Interviewer: What is the target, and where is the site?

Designer: It is a RelE/ParE family toxin from a type II toxin-antitoxin system of Chitinophagaceae. The site combines a strand near the N-terminus with a neighbouring helical surface. Nothing here is measured: structures and outcomes alike are computed predictions.

Interviewer: The target sequence is: MEKEIVWTKQAEADFWDIVTYLKECWPPEVLTRFEKALLVKTQLLQKQPSIGFKSHKHSRFRKTFVTKYYAIIYTVKKEQLVILRVVHVRMK

The starting binder, a 126-residue nanobody, is: QVQLVESGGGLVQAGGSLRLSCAASGRTFILYAMGWFRQAPGKEREIVGAINLGNGKTYYADSVRGRVTISRDYAQNTVYLQMNSLKPEDTAVYYCAALSIFRTRRLEDEDLYAYWGQGTQVTVSS

Co-folded model of the target and the binder:
Amino acid sequence: MEKEIVWTKQAEADFWDIVTYLKECWPPEVLTRFEKALLVKTQLLQKQPSIGFKSHKHSRFRKTFVTKYYAIIYTVKKEQLVILRVVHVRMK
Amino acid sequence: QVQLVESGGGLVQAGGSLRLSCAASGRTFILYAMGWFRQAPGKEREIVGAINLGNGKTYYADSVRGRVTISRDYAQNTVYLQMNSLKPEDTAVYYCAALSIFRTRRLEDEDLYAYWGQGTQVTVSS
């Protein structure tokens, strides 16, 4: 039973902001890697929604990496997986 | 924004073959899957098949009974529908459609397809 993937308007805006940044500031290969990684991750989340780590601050939210620089914040409902944000991840 | 343009339709004899093409342009990197639908006169539109653009998995409707193949040209953002052993009941307008990454569930879920082409007529004569 695969859940419906739904993006909030904020998550869509996050995505476009990242695409714009990567397109303006990095070689085309960086954008391509992000796009491919995002597609692969959303397909995986559709089948295995529990692979992300739970947030300490918001127990209903999960976080999973798209690349080492970006992550998806999402929540899992009965019939839907809702992507709430796409965020830049600080490297340590 | 994404545009889809079908081509390859036309008149073909029963038993023959035809290959339809769907060229995607614009912001195609947001596409999760592409599919083919058809609508015969007086009938509701139905899925023919679809392909997941990330892993290449395909779905085919039972109505085409292994007579069709969907493939993709990664370099040209083009999806093909190869139809073989055509029958007069395959006569329809064939539409290309695409699922975006922003809303998706199953490839056969017509309601979730966000982008549609204008259609191409396929006529199979007896």
């Amino acid at each position: 039973m695969e859940k419906e993937i739904v993006w909030t308007k904020q998550a869509e805006a996050d995505f476009w902001d990242i695409v714009t940044y990567l397109k303006e500031c990095w070689p085309p290969e960086v954008l391509t890697r992000f796009e491919k990684a995002l597609l692969v991750k959303t397909q995986l989340l559709q089948k295995q929604p529990s692979i992300g780590f739970k947030s300490h601050k918001h127990s209903r939210f999960r976080k999973t990496f798209v690349t080492k620089y970006y992550a998806i914040i999402y929540t899992v409902k009965k019939e839907q997986l809702v992507i709430l944000r796409v965020v830049h991840v600080r490297m340590k | 924004q994404v545009q889809l343009v079908e081509s390859g339709g036309g008149l073909v004899q029963a038993g023959g073959s035809l290959r339809l093409s769907c060229a995607a342009s614009g912001r195609t990197f947001i596409l999760y899957a592409m599919g083919w639908f058809r609508q015969a006169p007086g009938k509701e539109r139905e899925i023919v098949g679809a392909i997941n653009l990330g892993n290449g998995k395909t779905y085919y409707a039972d109505s085409v009974r292994g007579r069709v193949t969907i493939s993709r040209d990664y370099a040209q953002n083009t999806v093909y529908l190869q139809m073989n052993s055509l029958k007069p009941e395959d006569t329809a307008v064939y539409y290309c459609a695409a699922l975006s990454i922003f809303r998706t569930r199953r490839l056969e879920d017509e309601d979730l397809y966000a982008y549609w082409g204008q259609g191409t007529q396929v006529t199979v004569s007896s």

How do they meet?

Designer: Numbering sequentially along each chain, binder residues 101 to 105 in CDR3 follow the target strand. CDR1 lies on the helices, and Asn52 in CDR2 reaches target Gln43. Each variant is compared with the parent sequence, meaning the best design so far.

Interviewer: After N52D with F102H, does binding go down, go up or stay level?

Designer: Predicted binding goes down. In the parent, binder Asn52 hydrogen-bonds to target Gln43, while binder Phe102 nestles among target Trp7, Glu12, Phe15 and Trp16. The variant cannot be placed reliably, and this pair alone cannot tell us which replacement is responsible.

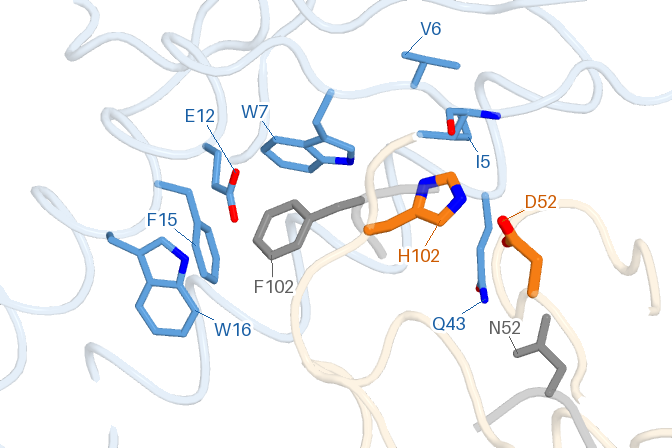
N52D and F102H, with old side chains in gray, new ones in orange, and target residues including Trp7, Phe15, Trp16 and Gln43 in blue. Only one of the repeated predictions is pictured each time, with dashes for its possible hydrogen bonds; the text follows the consensus of the predictions, so the two can differ.

Interviewer: What consequence does R27L have for binding?

Designer: It is predicted to become weaker. Arg27 in CDR1 rests against target Trp16, and with leucine no dependable pose emerges. Arginine's long reach and flat, charged tip may suit that aromatic ring better.

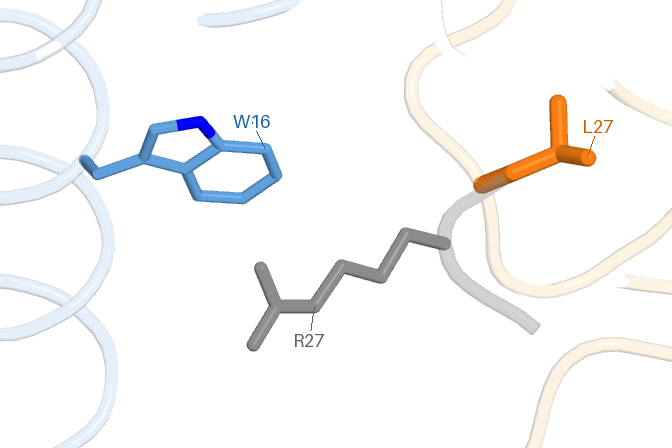
R27L beside target Trp16.

Interviewer: Say the binder carries R105D. Gain, loss or no real change?

Designer: A predicted loss. Binder Arg105 forms a salt bridge with target Glu4 and a backbone hydrogen bond to target Gln46. The variant's placement is uncertain, but aspartate plausibly brings a repelling negative charge near that glutamate.

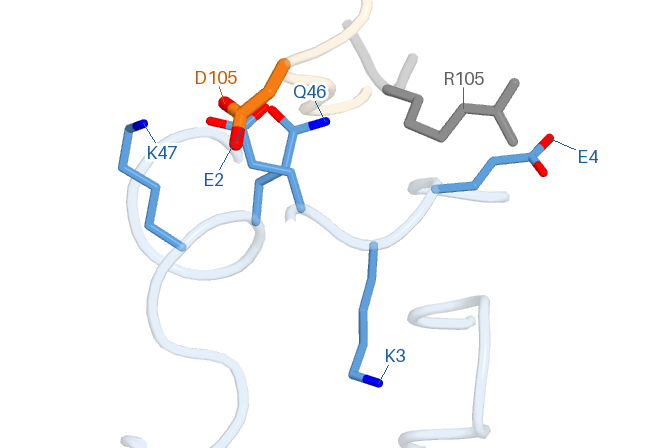
R105D laid onto the parent's pose, with target Glu2, Lys3, Glu4, Gln46 and Lys47.

Interviewer: Tell me whether F102A affects binding.

Designer: It seems to: modelled binding weakens. Binder Phe102 pairs its backbone with target Trp7 and sets its ring among the target's aromatic side chains. Alanine yields no trustworthy pose. It could make the same backbone bond, so the missing ring is the likely cause.

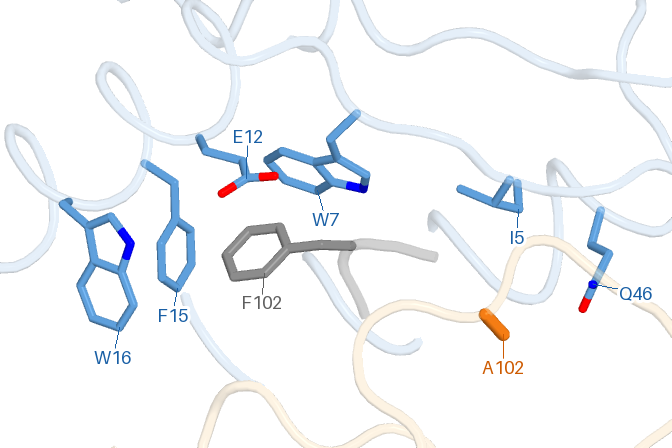
F102A laid onto the parent's pose, near target Trp7, Glu12, Phe15 and Trp16.

Interviewer: Following I101E and T104A, how does the variant compare with the parent sequence?

Designer: It is expected to bind worse. Binder Ile101 touches target Trp7 and Phe15, binder Thr104 touches target Ile5, and both make backbone hydrogen bonds to the strand. The variant has no settled pose. A charge in greasy surroundings could be costly, as could trimming threonine, but the effects are not separated.

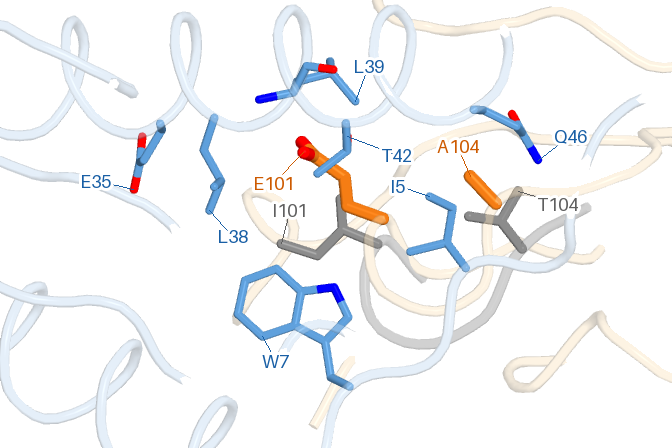
I101E and T104A laid onto the parent's pose, near target Ile5, Trp7, Leu38 and Leu39.

Interviewer: Which direction does affinity move with F102H alone?

Designer: Downward, in the prediction, so this replacement is unfavorable even without N52D. No reliable contacts can be read. Histidine is aromatic but smaller and more polar than phenylalanine, probably a poorer match for target Trp7, Phe15 and Trp16.

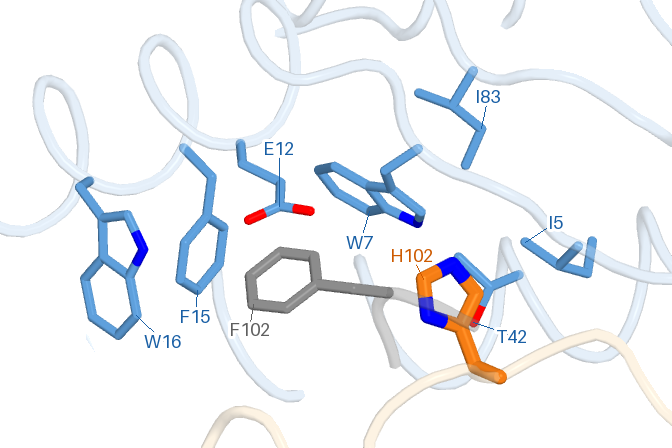
F102H laid onto the parent's pose, near target Trp7, Glu12, Phe15 and Trp16.

Interviewer: After F102I, does binding fall, rise or hold?

Designer: It is predicted to fall, again without a clear pose. Isoleucine keeps the hydrophobic character but is branched rather than flat, suggesting that the target's aromatic patch also selects for shape.

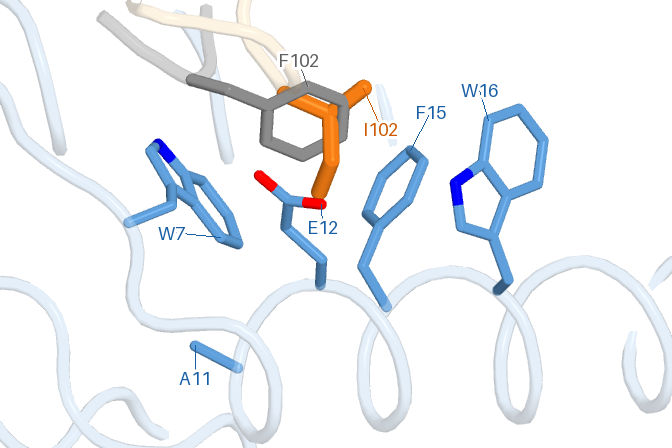
F102I with target Trp7, Ala11, Glu12, Phe15 and Trp16.

Interviewer: What do F29Y and R105Y together do to binding?

Designer: Little; predicted binding is about the same. In CDR1, Tyr29 keeps phenylalanine's contacts with target Phe15, Trp16, Val19 and Glu35. Binder Tyr105 gives up arginine's salt bridge and backbone hydrogen bond, and lies against target Lys3 and Glu4. The salt bridge may be dispensable, though the replacements could offset each other. Neither is kept.

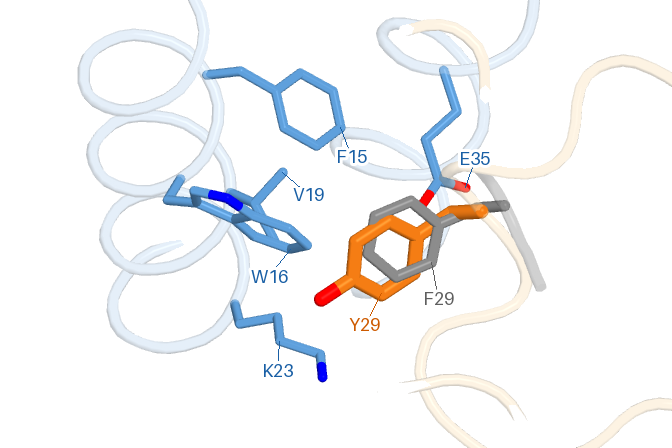
F29Y with target Phe15, Trp16, Val19, Lys23 and Glu35.

Interviewer: Suppose N52P goes in. Gain, loss or no real change?

Designer: A computed loss. Binder Asn52 hydrogen-bonds to target Gln43, whereas the proline variant has no convincing placement. Proline restricts the backbone and may distort CDR2, so the lost bond need not be the cause. The starting design remains the parent sequence.

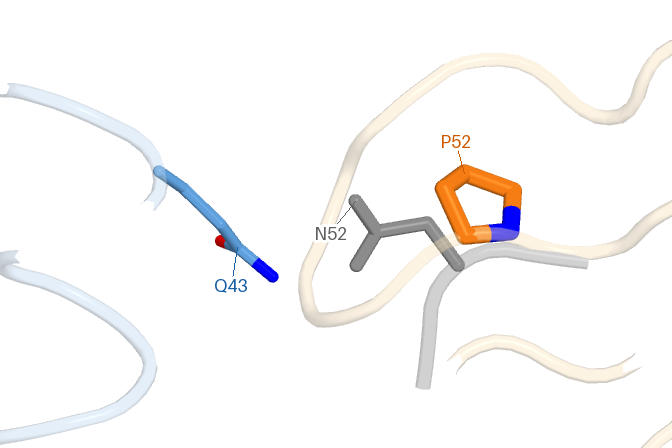
N52P laid onto the parent's pose, beside target Gln43.

Interviewer: Does R105G with D111A affect binding?

Designer: It seems to: predicted binding improves greatly, and this becomes the parent sequence. Binder Gly105 only grazes the target, losing the salt bridge to Glu4, and CDR3 position 111 has no steady contact before or after. Elsewhere, binder Tyr32 gains contact with target Thr42, binder Thr104 hydrogen-bonds to target Gln46, and binder Leu112 meets target Glu4, while binder Ile101 stops packing against target Trp7. Glycine's flexibility or the removal of aspartate's charge may let the loop settle differently; neither can take sole credit.

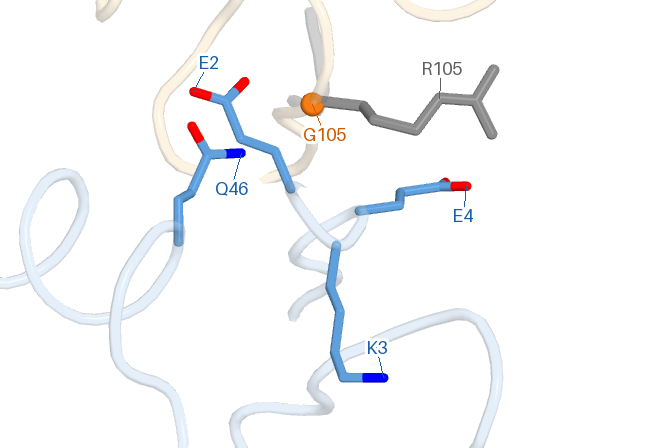
R105G with target Glu2, Lys3, Glu4 and Gln46.

Interviewer: Following R106P, how does the binder compare with that parent?

Designer: It is predicted to bind far worse. Arg106 in CDR3 only brushes target Met1 and Glu2, and proline only brushes Glu4, so direct contacts hardly explain it. Packing is also lost between binder Tyr32 and target Thr42, and between binder Arg103 and target Glu4. Proline may force the loop into a less suitable shape.

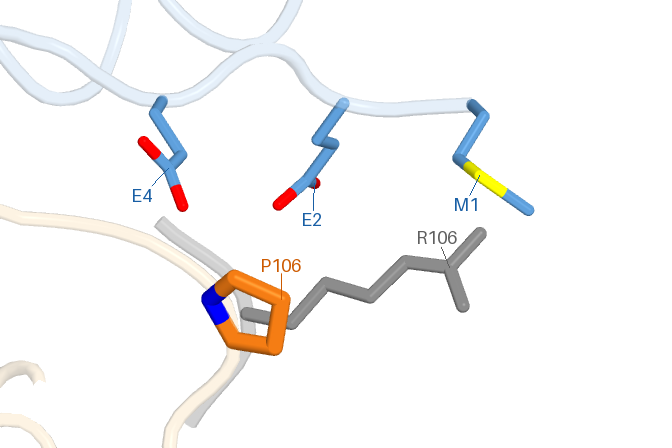
R106P with target Met1, Glu2 and Glu4.

Interviewer: Which way does affinity move with K57L?

Designer: Predicted affinity stays about where it is. Lys57 in CDR2 sits near target Lys47, another positive charge, while leucine makes no lasting contact. Removing the apparent repulsion brings no clear benefit, so lysine stays.

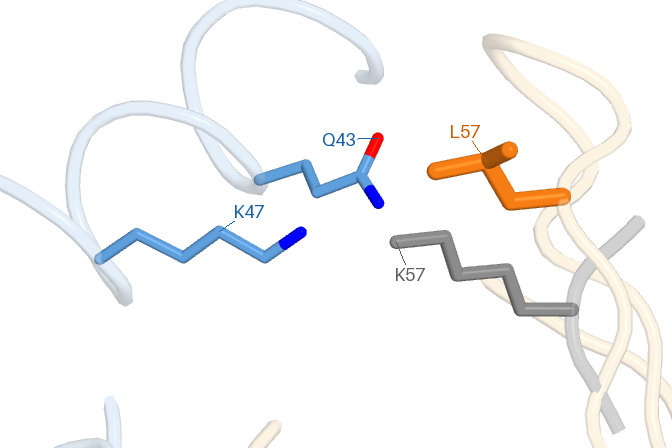
K57L with target Gln43 and Lys47.

Interviewer: After I30G, does binding go down, go up or stay level?

Designer: Predicted binding goes up, and the replacement is carried forward. Ile30 in CDR1 leans on target Phe15 and Trp16; glycine instead makes a backbone hydrogen bond to target Glu35. Binder Phe29 now reaches target Leu31, and binder Asn55 takes over from Asn52 in bonding to target Gln43. Binder Ile101 trades target Phe15 for Trp7, and binder Leu112 leaves target Glu4. Losing the side chain may let CDR1 reseat against the helices.

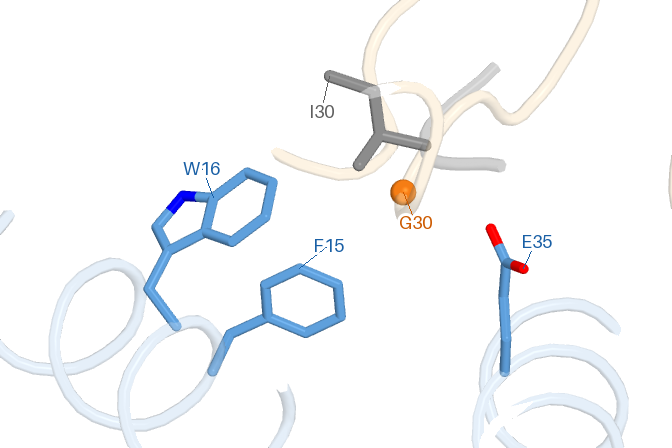
I30G with target Phe15, Trp16 and Glu35.

Interviewer: What consequence does G30M have?

Designer: Modelled binding becomes weaker. Methionine restores contact with target Phe15 and Trp16, but the bond to target Glu35 disappears, as does packing of binder Phe29 against target Leu31 and binder Ile101 against target Leu39. Both bulky residues trail glycine, suggesting that bulk here obstructs a better loop position.

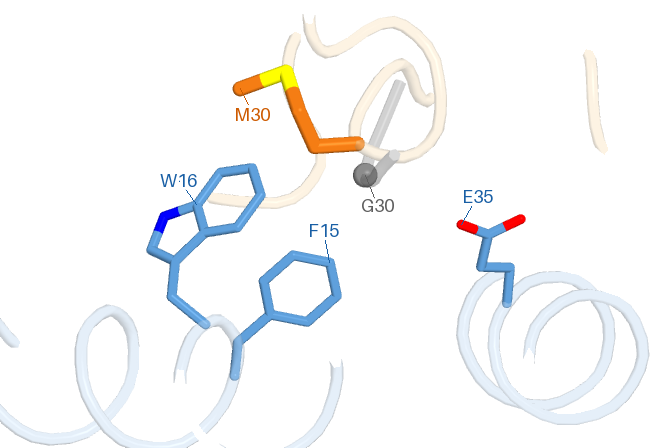
G30M with target Phe15, Trp16 and Glu35.

Interviewer: Say the replacement is Y32K. Gain, loss or no real change?

Designer: A large predicted loss. Tyr32 in CDR1 lies across target Leu39, Thr42 and Gln43 and hydrogen-bonds to Gln46. The lysine variant cannot be positioned with confidence. A flexible, charged chain probably cannot stand in for a broad ring with a polar tip.

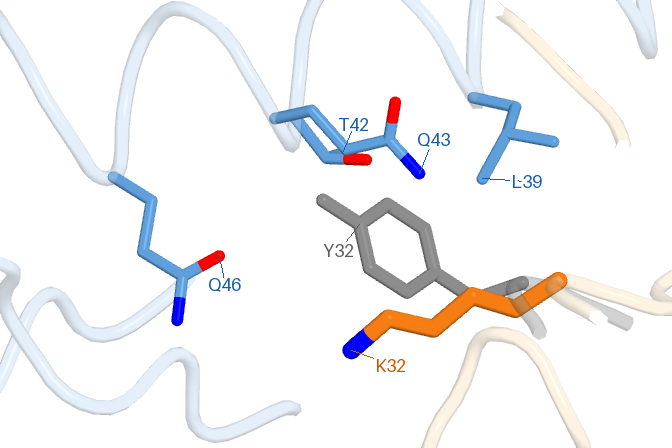
Y32K with target Leu39, Thr42, Gln43 and Gln46.

Interviewer: Tell me whether F29V affects binding.

Designer: It seems to: computed binding improves, and valine joins the parent sequence. Binder Val29 keeps contact with target Phe15, Val19, Leu31 and Glu35 and gives up Trp16. No new contact explains the gain, though a compact hydrophobic side chain may fit more comfortably.

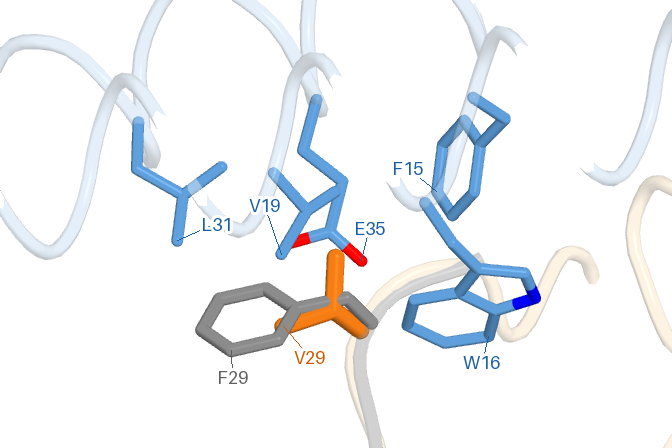
F29V with target Phe15, Trp16, Val19, Leu31 and Glu35.

Interviewer: Following F102Y, how does the variant compare with the parent sequence?

Designer: It is expected to bind worse. Binder Tyr102 retains the backbone pairing with target Trp7 and packing against Trp7, Glu12 and Phe15, but hydrogen-bonds to Trp16 in place of packing against it. Binder Tyr32 also loses target Leu39. Accommodating the hydroxyl may cost more than its bond returns, and phenylalanine stays.

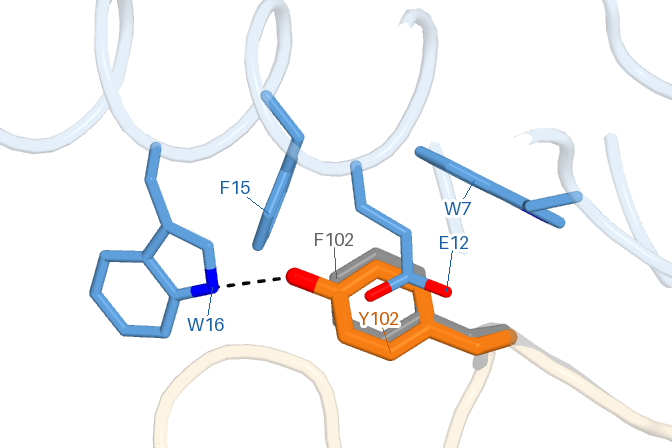
F102Y with target Trp7, Glu12, Phe15 and Trp16.

Interviewer: Which design is best overall?

Designer: The one carrying F29V, I30G, R105G and D111A. It is predicted to bind far better than the start, with a confidently modelled interface. Its sequence is: QVQLVESGGGLVQAGGSLRLSCAASGRTVGLYAMGWFRQAPGKEREIVGAINLGNGKTYYADSVRGRVTISRDYAQNTVYLQMNSLKPEDTAVYYCAALSIFRTGRLEDEALYAYWGQGTQVTVSS

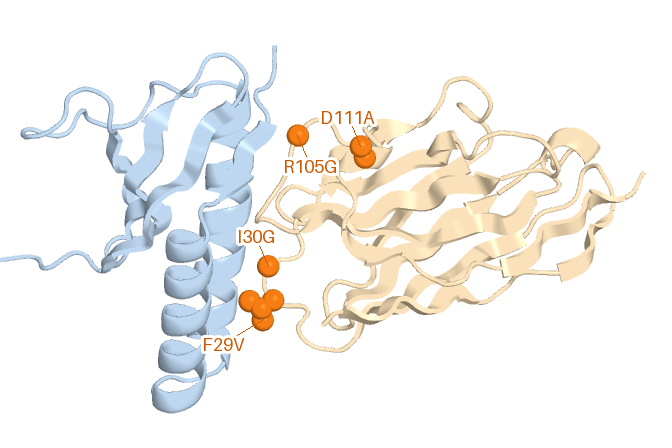
The whole final complex, with the target in pale blue, the binder in pale orange, and side chains that differ from the start as orange spheres.

Interviewer: What does this target want from a binder?

Designer: The predictions favor a CDR3 that pairs its backbone with target Ile5 and Trp7 through binder positions 101, 102 and 104. Position 102 prefers phenylalanine over alanine, histidine, isoleucine or tyrosine against the target's aromatic patch. In the best design, hydrophobic binder Ile101 meets target Trp7, Leu38 and Leu39, and binder Arg103 forms a salt bridge with target Glu4. Binder Gly105, whose backbone bonds to target Gln46, is favored together with Ala111.

On the helices, they favor binder Arg27 against target Trp16, a compact hydrophobic valine at 29, glycine at 30 with its backbone bonded to target Glu35, and tyrosine at 32 for both packing and hydrogen bonding. They disfavor leucine at binder position 27, bulk at 30, lysine at 32, aspartate at 105, proline at 52 or 106, and I101E combined with T104A.